Student: How does a helical minibinder grip a site made of loops, where aromatic and aliphatic side chains lie among charges and exposed backbone groups? The target is pyridoxal kinase from Coriobacteriia, and the binder has 74 residues.

Target sequence: MKNIQQLLLINDMCGYGKVALSAMLPVLSHMGYRIHNLPTALVSDTLNYPKFYIHDTTEYVRESLAIWEDLGFEFDAISTGFIVTEEEARIISDFCHRRAKTGTKVFVDPIMADNGKLYAGVPESTIGLMRSLVECADCAVPNYTEACLLTETSMESELTSEAARALVDAVRDLGAKSVVITSCKVEGADVIVGFDHTTGEYFTVPINMLPVYFPGTGDTFSSVLLGRVMHGWSLERASADAARVVRELIARNADQEDKSAGMPIEACLDVIDGE

Starting binder: MSIIEELLELAKDKDPEEVRELVNEQAEENLEEYEMGGLDPDSEEIKERALNLAAFMLALFLGGYEELYGKQRQ

Here is the predicted structure of the unmutated complex.
């Protein structure tokens, strides 16, 4: 009898459009996982439309996690993404630390920053809260800006291979067993760099970026990465496949007039099958 | 009242010029993302969309989101 793995996704829920939970669910469901959700906010749409509403779910998060612990629900992995409030971040971090001690794998996307700086309005204290999540991570998946903020590393426009490895090691020193750093530029190339604790190997994955934007590409990348790793792939192979899947989804849909709703993931799930 | 002016009322313990700079910088980043998605960055509607998103992002993290949303709905 196959053991169907259970994944908990902790991210915002987009009502209209394919970002966050709404992007990750169809990918991971297609891969054969049983998915459980903890919305960190309810968001009416992708925020790429002229109107939206964001509903704070902090009380829901607190009550749900307490109920799940009382009922004895367990997960094979937890994936954290966007966390809105400092209270949510503390509650979720405490939960992840407890579950990591009992063998649950923790994947952390420490969403707080891009393009050299924290997102507008994000308090400096968020860096410490994200470090707390990274501390218990089996895999941390920061972008370059986030990795530098977490590790107090000076940002550069381009890295040597040695500096990139040093940055990977600095994230490992925070407590993450494995590391995937996205959006790096190393010796003139756009790359993903990382370390896979199960193989003991560092890796570099070249990226061929398309000049087309859809909201939710990061969420899609993270879901493919998580799904492949939980199926036993090395982190290098999973990272390469996640990049391939995202690139192929973008390429197929580059001519789509309305990109504000994200990529049409459900119509293109065959991309995942084509490894 | 503009969305920036309403945000400044909610964040009056902050330096107004610092808040304006943060909003405008975020709006520029939002506009770049919209352009990569095929939207016209010279359109006044698209510029306003980028600015509105930036203001709500700041309000979300500063703690005044519900108040800002209620004012803009008026």
């Amino acid at each position: 009898m196959k053991n169907i793995q259970q994944l908990l996704l902790i991210n915002d829920m987009c009502g209209y459009g394919k970002v966050a939970l709404s992007a990750m669910l169809p990918v991971l469901s297609h891969m054969g996982y049983r998915i459980h959700n903890l919305p960190t906010a309810l968001v009416s749409d992708t925020l790429n439309y002229p109107k939206f509403y964001i509903h704070d779910t902090t009380e829901y998060v607190r009550e749900s996690l307490a109920i799940w612990e009382d009922l004895g629900f367990e997960f094979d992995a937890i994936s954290t993404g966007f966390i809105v409030t400092e209270e949510e971040a503390r509650i979720i971090s405490d939960f992840c630390h407890r579950r990591a001690k009992t063998g649950t794998k923790v994947f952390v996307d420490p969403i707080m920053a891009d393009n050299g700086k924290l997102y507008a309005g994000v308090p400096e204290s968020t860096i410490g809260l994200m470090r707390s999540l990274v501390e218990c991570a089996d895999c941390a998946v920061p972008n370059y800006t986030e990795a530098c903020l977490l590790t107090e590393t000076s940002m550069e426009s381009e890295l040597t291979s040695e500096a990139a490895r040093a940055l990977v090691d600095a994230v490992r020193d925070l407590g993450a067993k494995s590391v995937v750093i996205t959006s790096c530029k190393v010796e003139g190339a756009d790359v993903i760099v990382g370390f896979d604790h199960t193989t003991g190997e560092y890796f570099t994955v070249p990226i061929n970026m398309l000049p087309v934007y859809f909201p939710g590409t990061g969420d899609t990348f993270s879901s493919v990465l998580l799904g492949r790793v939980m199926h036993g792939w090395s982190l290098e192979r999973a990272s390469a496949d996640a990049a391939r899947v995202v690139r192929e989804l973008i390429a197929r849909n580059a001519d789509q007039e309305d990109k504000s709703a994200g990529m049409p993931i459900e119509a293109c799930l065959d991309v995942i099958d084509g490894e | 009242m503009s969305i920036i002016e309403e945000l400044l009322e909610l964040a009056k313990d902050k330096d107004p010029e610092e808040v304006r700079e943060l909003v405008n910088e975020q709006a520029e980043e939002n506009l770049e993302e919209y352009e990569m998605g095929g939207l016209d960055p010279d359109s006044e509607e698209i510029k306003e969309r980028a600015l509105n998103l930036a203001a709500f992002m700041l309000a979300l993290f500063l703690g005044g989101y519900e108040e800002l949303y209620g004012k803009q709905r008026q």

Tutor: It has to cover nonpolar surface while offering partners to the polar groups it buries. All structures and outcomes here are computed predictions, with no experimental test behind them. Each variant is compared with the reference, the best design so far.

Student: What do the binder substitutions Q26S and G37M, both in helix 2, do?

Tutor: Predicted binding is much stronger, and this variant becomes the reference. Q26 hydrogen-bonds to the backbone of target A120, whereas serine only grazes that residue. G37 makes little contact, but methionine lies against target N48, Y213, P215, K259 and S260, with a backbone hydrogen bond to K259. A flexible nonpolar chain filling that space plausibly outweighs the lost bond, though the pair does not separate the two effects.

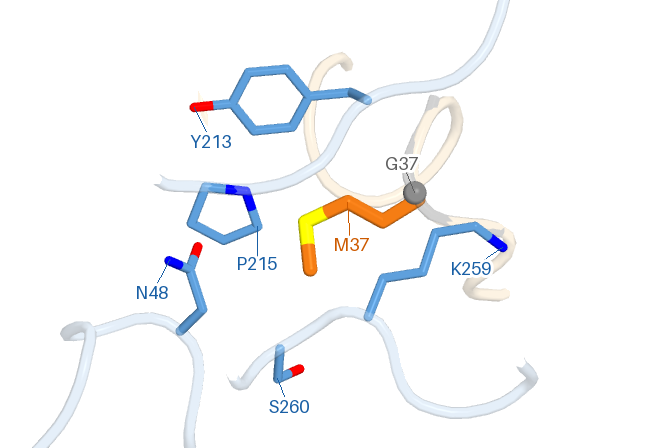
G37M beside target N48, Y213, P215, K259 and S260, with the old side chain gray, the new one orange and target residues blue. The close-ups each come from a single predicted structure, whose polar contacts are dashed; the discussion ignores those that don't recur across predictions.

Student: What about N52W in helix 3 with Y65L in helix 4?

Tutor: The modelled interface deteriorates sharply. In the reference, N52 skims target P50 and F52, while Y65 rests on target Y53 and I54 and hydrogen-bonds to the I54 backbone. The variant cannot be placed reliably, so its contacts are unknown. Tryptophan may be too bulky, and leucine lacks tyrosine's ring and hydroxyl.

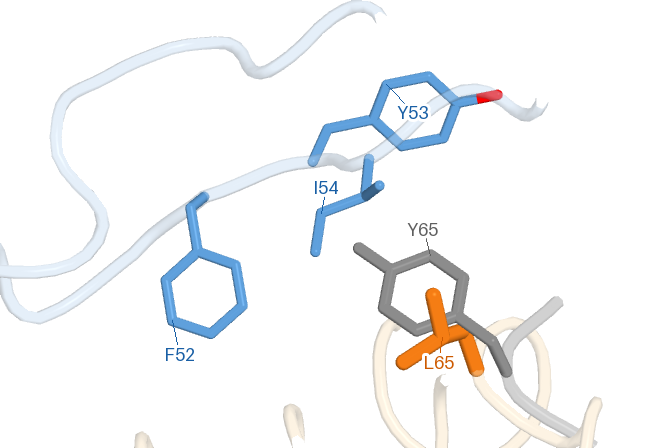
Y65L with target F52, Y53 and I54.

Student: And M36K in helix 2 together with F61K in helix 3?

Tutor: Predicted affinity decreases greatly, and no dependable binding arrangement emerges. M36 touches target P211 and pairs backbone to backbone with Y213, while F61 sits against target F82, G121 and V122. Putting charges on these mostly nonpolar patches is probably costly, but either lysine could be responsible.

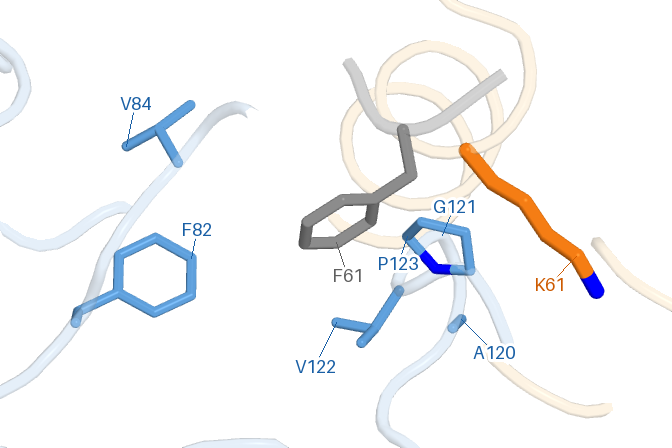
F61K among target F82, V84, G121 and V122.

Student: How does R49L, in helix 3, fare?

Tutor: Predicted binding is weaker. Arginine hydrogen-bonds to the backbone of target N48 and lies along Y49 and P50. Leucine touches all three, plus target F52, but its side chain cannot donate that bond. Contacts shift elsewhere too, with binder M36 losing its hold on target P211 and Y213. The added packing apparently does not repay these losses.

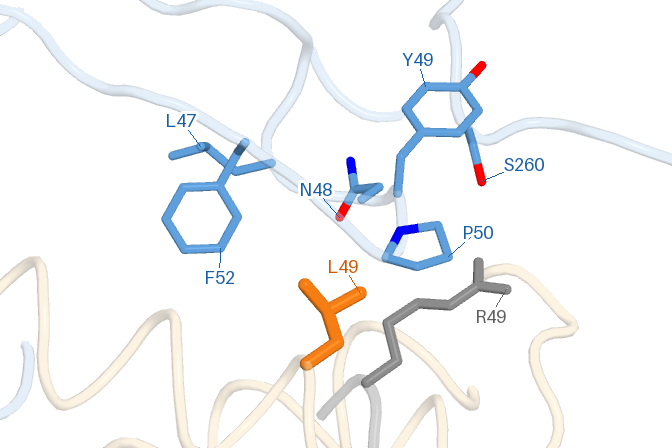
R49L near target N48, Y49, P50 and F52.

Student: What if R49L is combined with E66M in helix 4?

Tutor: That pair is computed to be strongly unfavorable, leaving the binder's placement uncertain. Besides the arginine's bond, it gives up the glutamate that hydrogen-bonds to target Y53. Since R49L alone costs less, E66M seems to add harm in this combination.

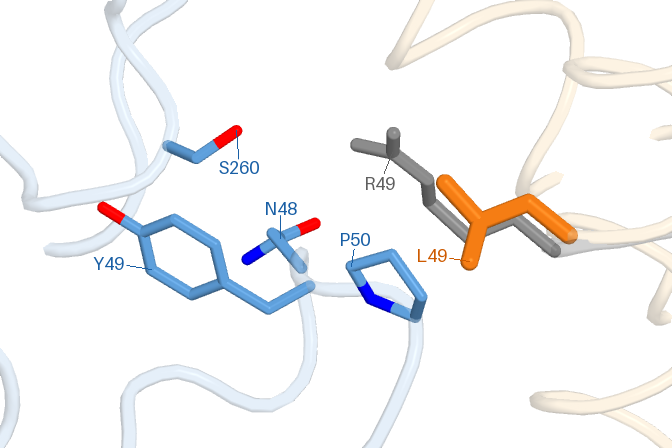
R49L overlaid on the earlier design's pose, with target N48, Y49, P50 and S260.

Student: What happens with M37Y and, in helix 3, L60I?

Tutor: Predicted binding is far weaker, with no trustworthy pose to inspect. A rigid ring may not fit where methionine bends between target Y213, P215 and K259. Isoleucine branches closer to the backbone than leucine and could disturb the packing against target I54 and V84. Neither explanation is isolated here.

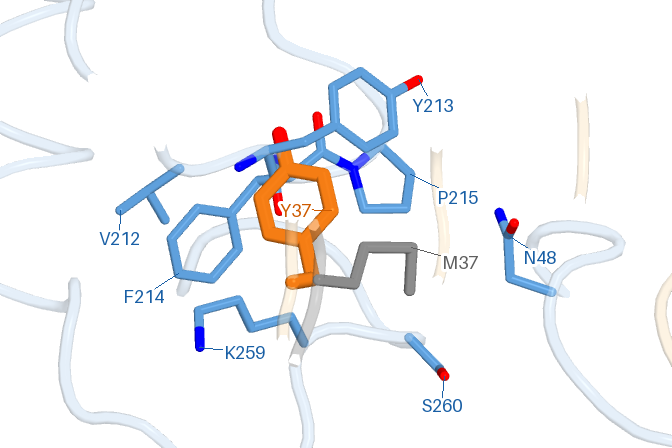
M37Y overlaid on the earlier design's pose, near target N48, Y213, P215 and K259.

Student: How about L31A and M37S, both in helix 2?

Tutor: Predicted affinity decreases steeply. Neither leucine nor alanine at 31 keeps steady contact with the target. Serine at 37 only brushes target Y213 and K259, giving up methionine's broad packing. That loss is a likely contributor, although L31A might also affect the binder's own fold.

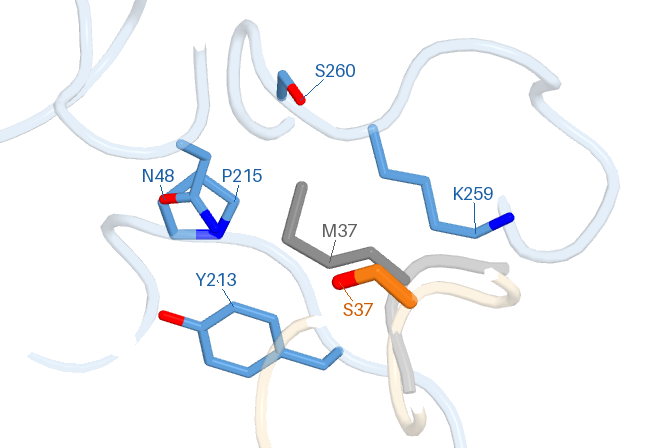
M37S with target N48, Y213, P215, K259 and S260.

Student: What does L53K do in helix 3?

Tutor: The modelled interface improves, and K53 joins S26 and M37 in the reference. Leucine contacts target L47 and F52. Lysine gives up F52, keeps L47 and adds a hydrogen bond to target N48. Its hydrocarbon stem seems to do part of leucine's job while its amino group reaches a polar partner.

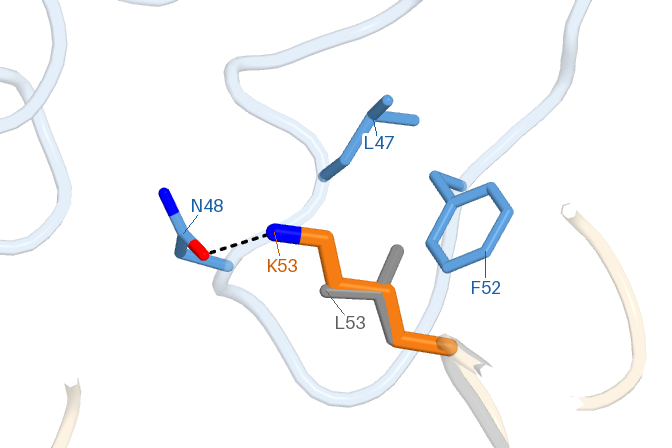
L53K beside target L47, N48 and F52.

Student: And Y65D?

Tutor: Predicted binding is much weaker. Aspartate makes no lasting contact, so the packing on target Y53 and I54 and the bond to the I54 backbone disappear. Binder Y69 also loses target Y53. A short carboxylate can neither cover that surface nor donate a hydrogen bond, which suggests a need for tyrosine's reach and hydroxyl and fits the variant containing Y65L.

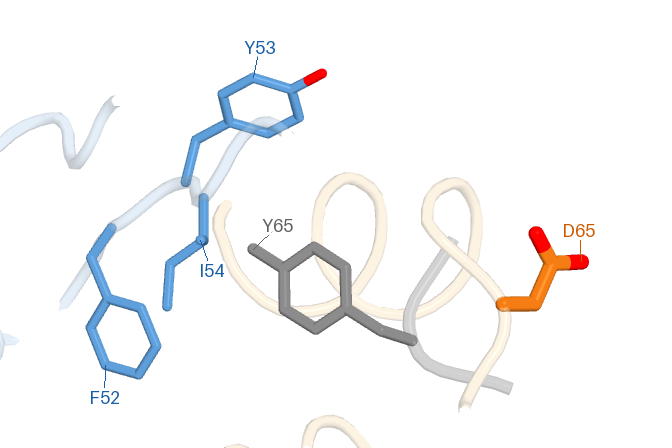
Y65D with target F52, Y53 and I54.

Student: What comes of L58F with L62S, both in helix 3?

Tutor: Predicted affinity increases, and both are carried into the reference. L58 touches target A120, and phenylalanine extends across G121 as well. Serine at 62 settles against that glycine, which leucine hardly meets, although binder Y65 loses its packing on target Y53. A flat ring with a small neighbor may suit this alanine and glycine surface, but the credit belongs to the pair.

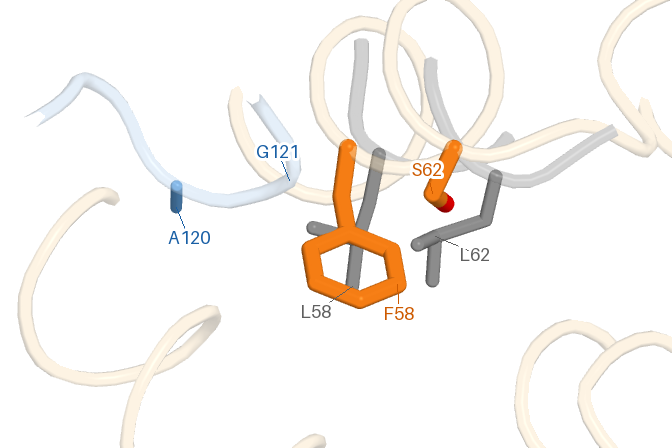
L58F and L62S beside target A120 and G121.

Student: What about E33L and M36Y in helix 2?

Tutor: The modelled interface deteriorates greatly, and the local contacts do not explain why. Position 33 still touches target Y213, and position 36 keeps target P211 and Y213, including the backbone bond. Farther away some contacts form, while binder S62 loses target G121 and binder Y69 loses target Y53, so the binder may sit differently.

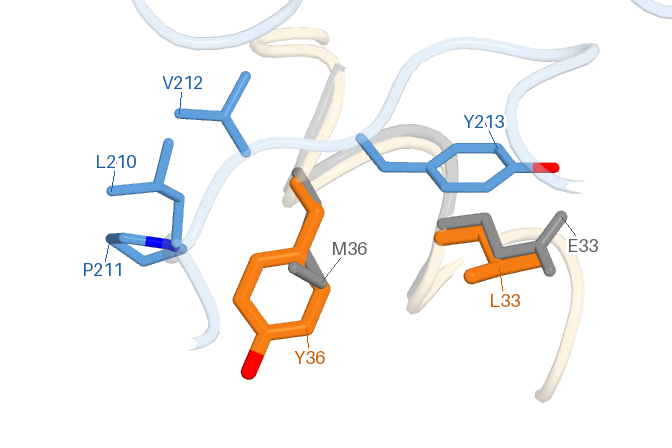
E33L and M36Y with target L210, P211, V212 and Y213.

Student: What does M37S do alone?

Tutor: It is computed to be unfavorable. Serine hydrogen-bonds to the backbone of target Y213 and touches K259, but methionine's contacts with target P215 and S260 vanish, as does the bond from binder Y34 to target N48. This isolates a contribution from M37 and suggests that filling the space matters more than adding a polar contact.

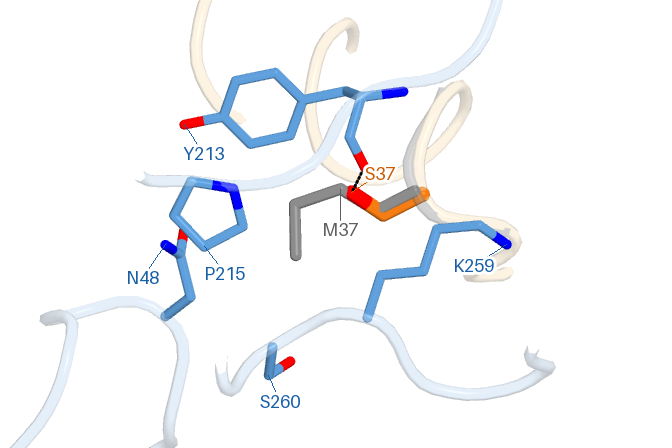
M37S among target N48, Y213, P215, K259 and S260.

Student: How do E25N in helix 2 and G38N in the following loop fare?

Tutor: Predicted binding is weaker. E25 has only marginal contact with target K117, and asparagine has no steady partner. At 38, a glancing contact moves from target E257 to K259. Such small changes explain little, though losing a negative charge near lysine, or glycine's flexibility in a loop, could matter.

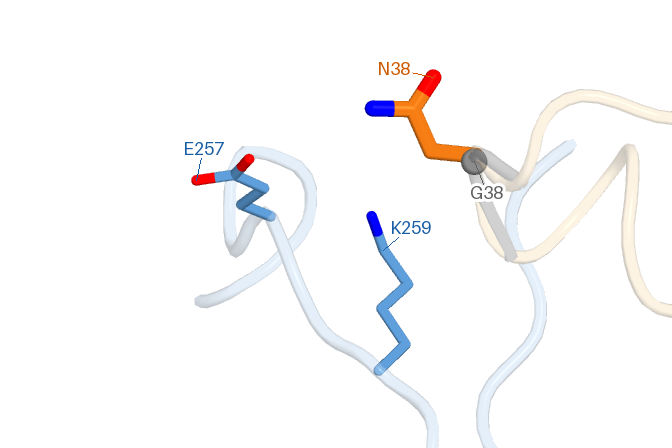
G38N near target E257 and K259.

Student: And R49A?

Tutor: Predicted affinity decreases sharply. Alanine retains target P50 but loses Y49 and the bond to the N48 backbone, and binder Y34 also loses its bond to N48. Taken with R49L, this suggests that both arginine's length and its hydrogen bonding count.

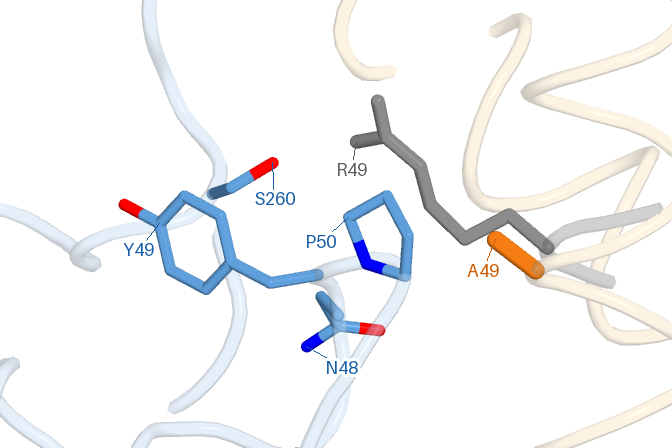
R49A with target N48, Y49, P50 and S260.

Student: Which design is best overall?

Tutor: The one carrying Q26S, G37M, L53K, L58F and L62S, whose predicted binding is much stronger than the starting binder's and whose interface is modelled with confidence.

Its sequence: MSIIEELLELAKDKDPEEVRELVNESAEENLEEYEMMGLDPDSEEIKERALNKAAFMFALFSGGYEELYGKQRQ

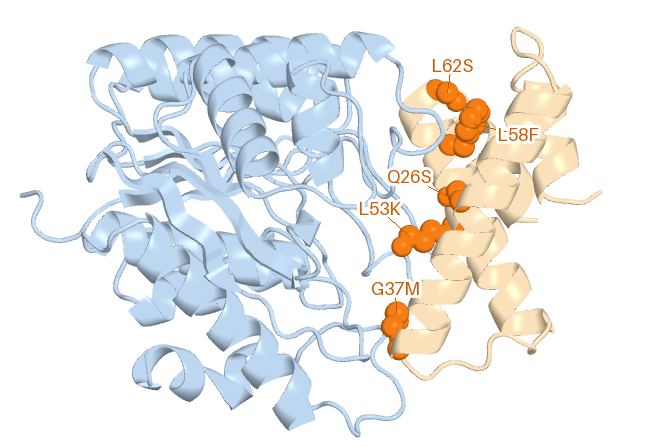
The final complex, with the target pale blue, the binder pale orange and side chains that differ from the start as orange spheres.

Student: So what does this target want from a binder?

Tutor: The predictions favor side chains that combine reach with packing. Single substitutions support flexible methionine at 37 against target Y213, P215, K259 and S260, arginine at 49 and lysine at 53 bonding to target N48, and tyrosine at 65 bonding to the backbone of target I54.

Paired substitutions give less direct support to phenylalanines at 58 and 61 and a small residue at 62 along the target's A120 to V122 loop, and to keeping E33 and M36 by target Y213. The predictions argue against shortening 37, 49 or 65 or trading hydrogen-bond donors for purely nonpolar chains and, more tentatively, against lysine at 36 or 61 and bulky rings at 36, 37 or 52.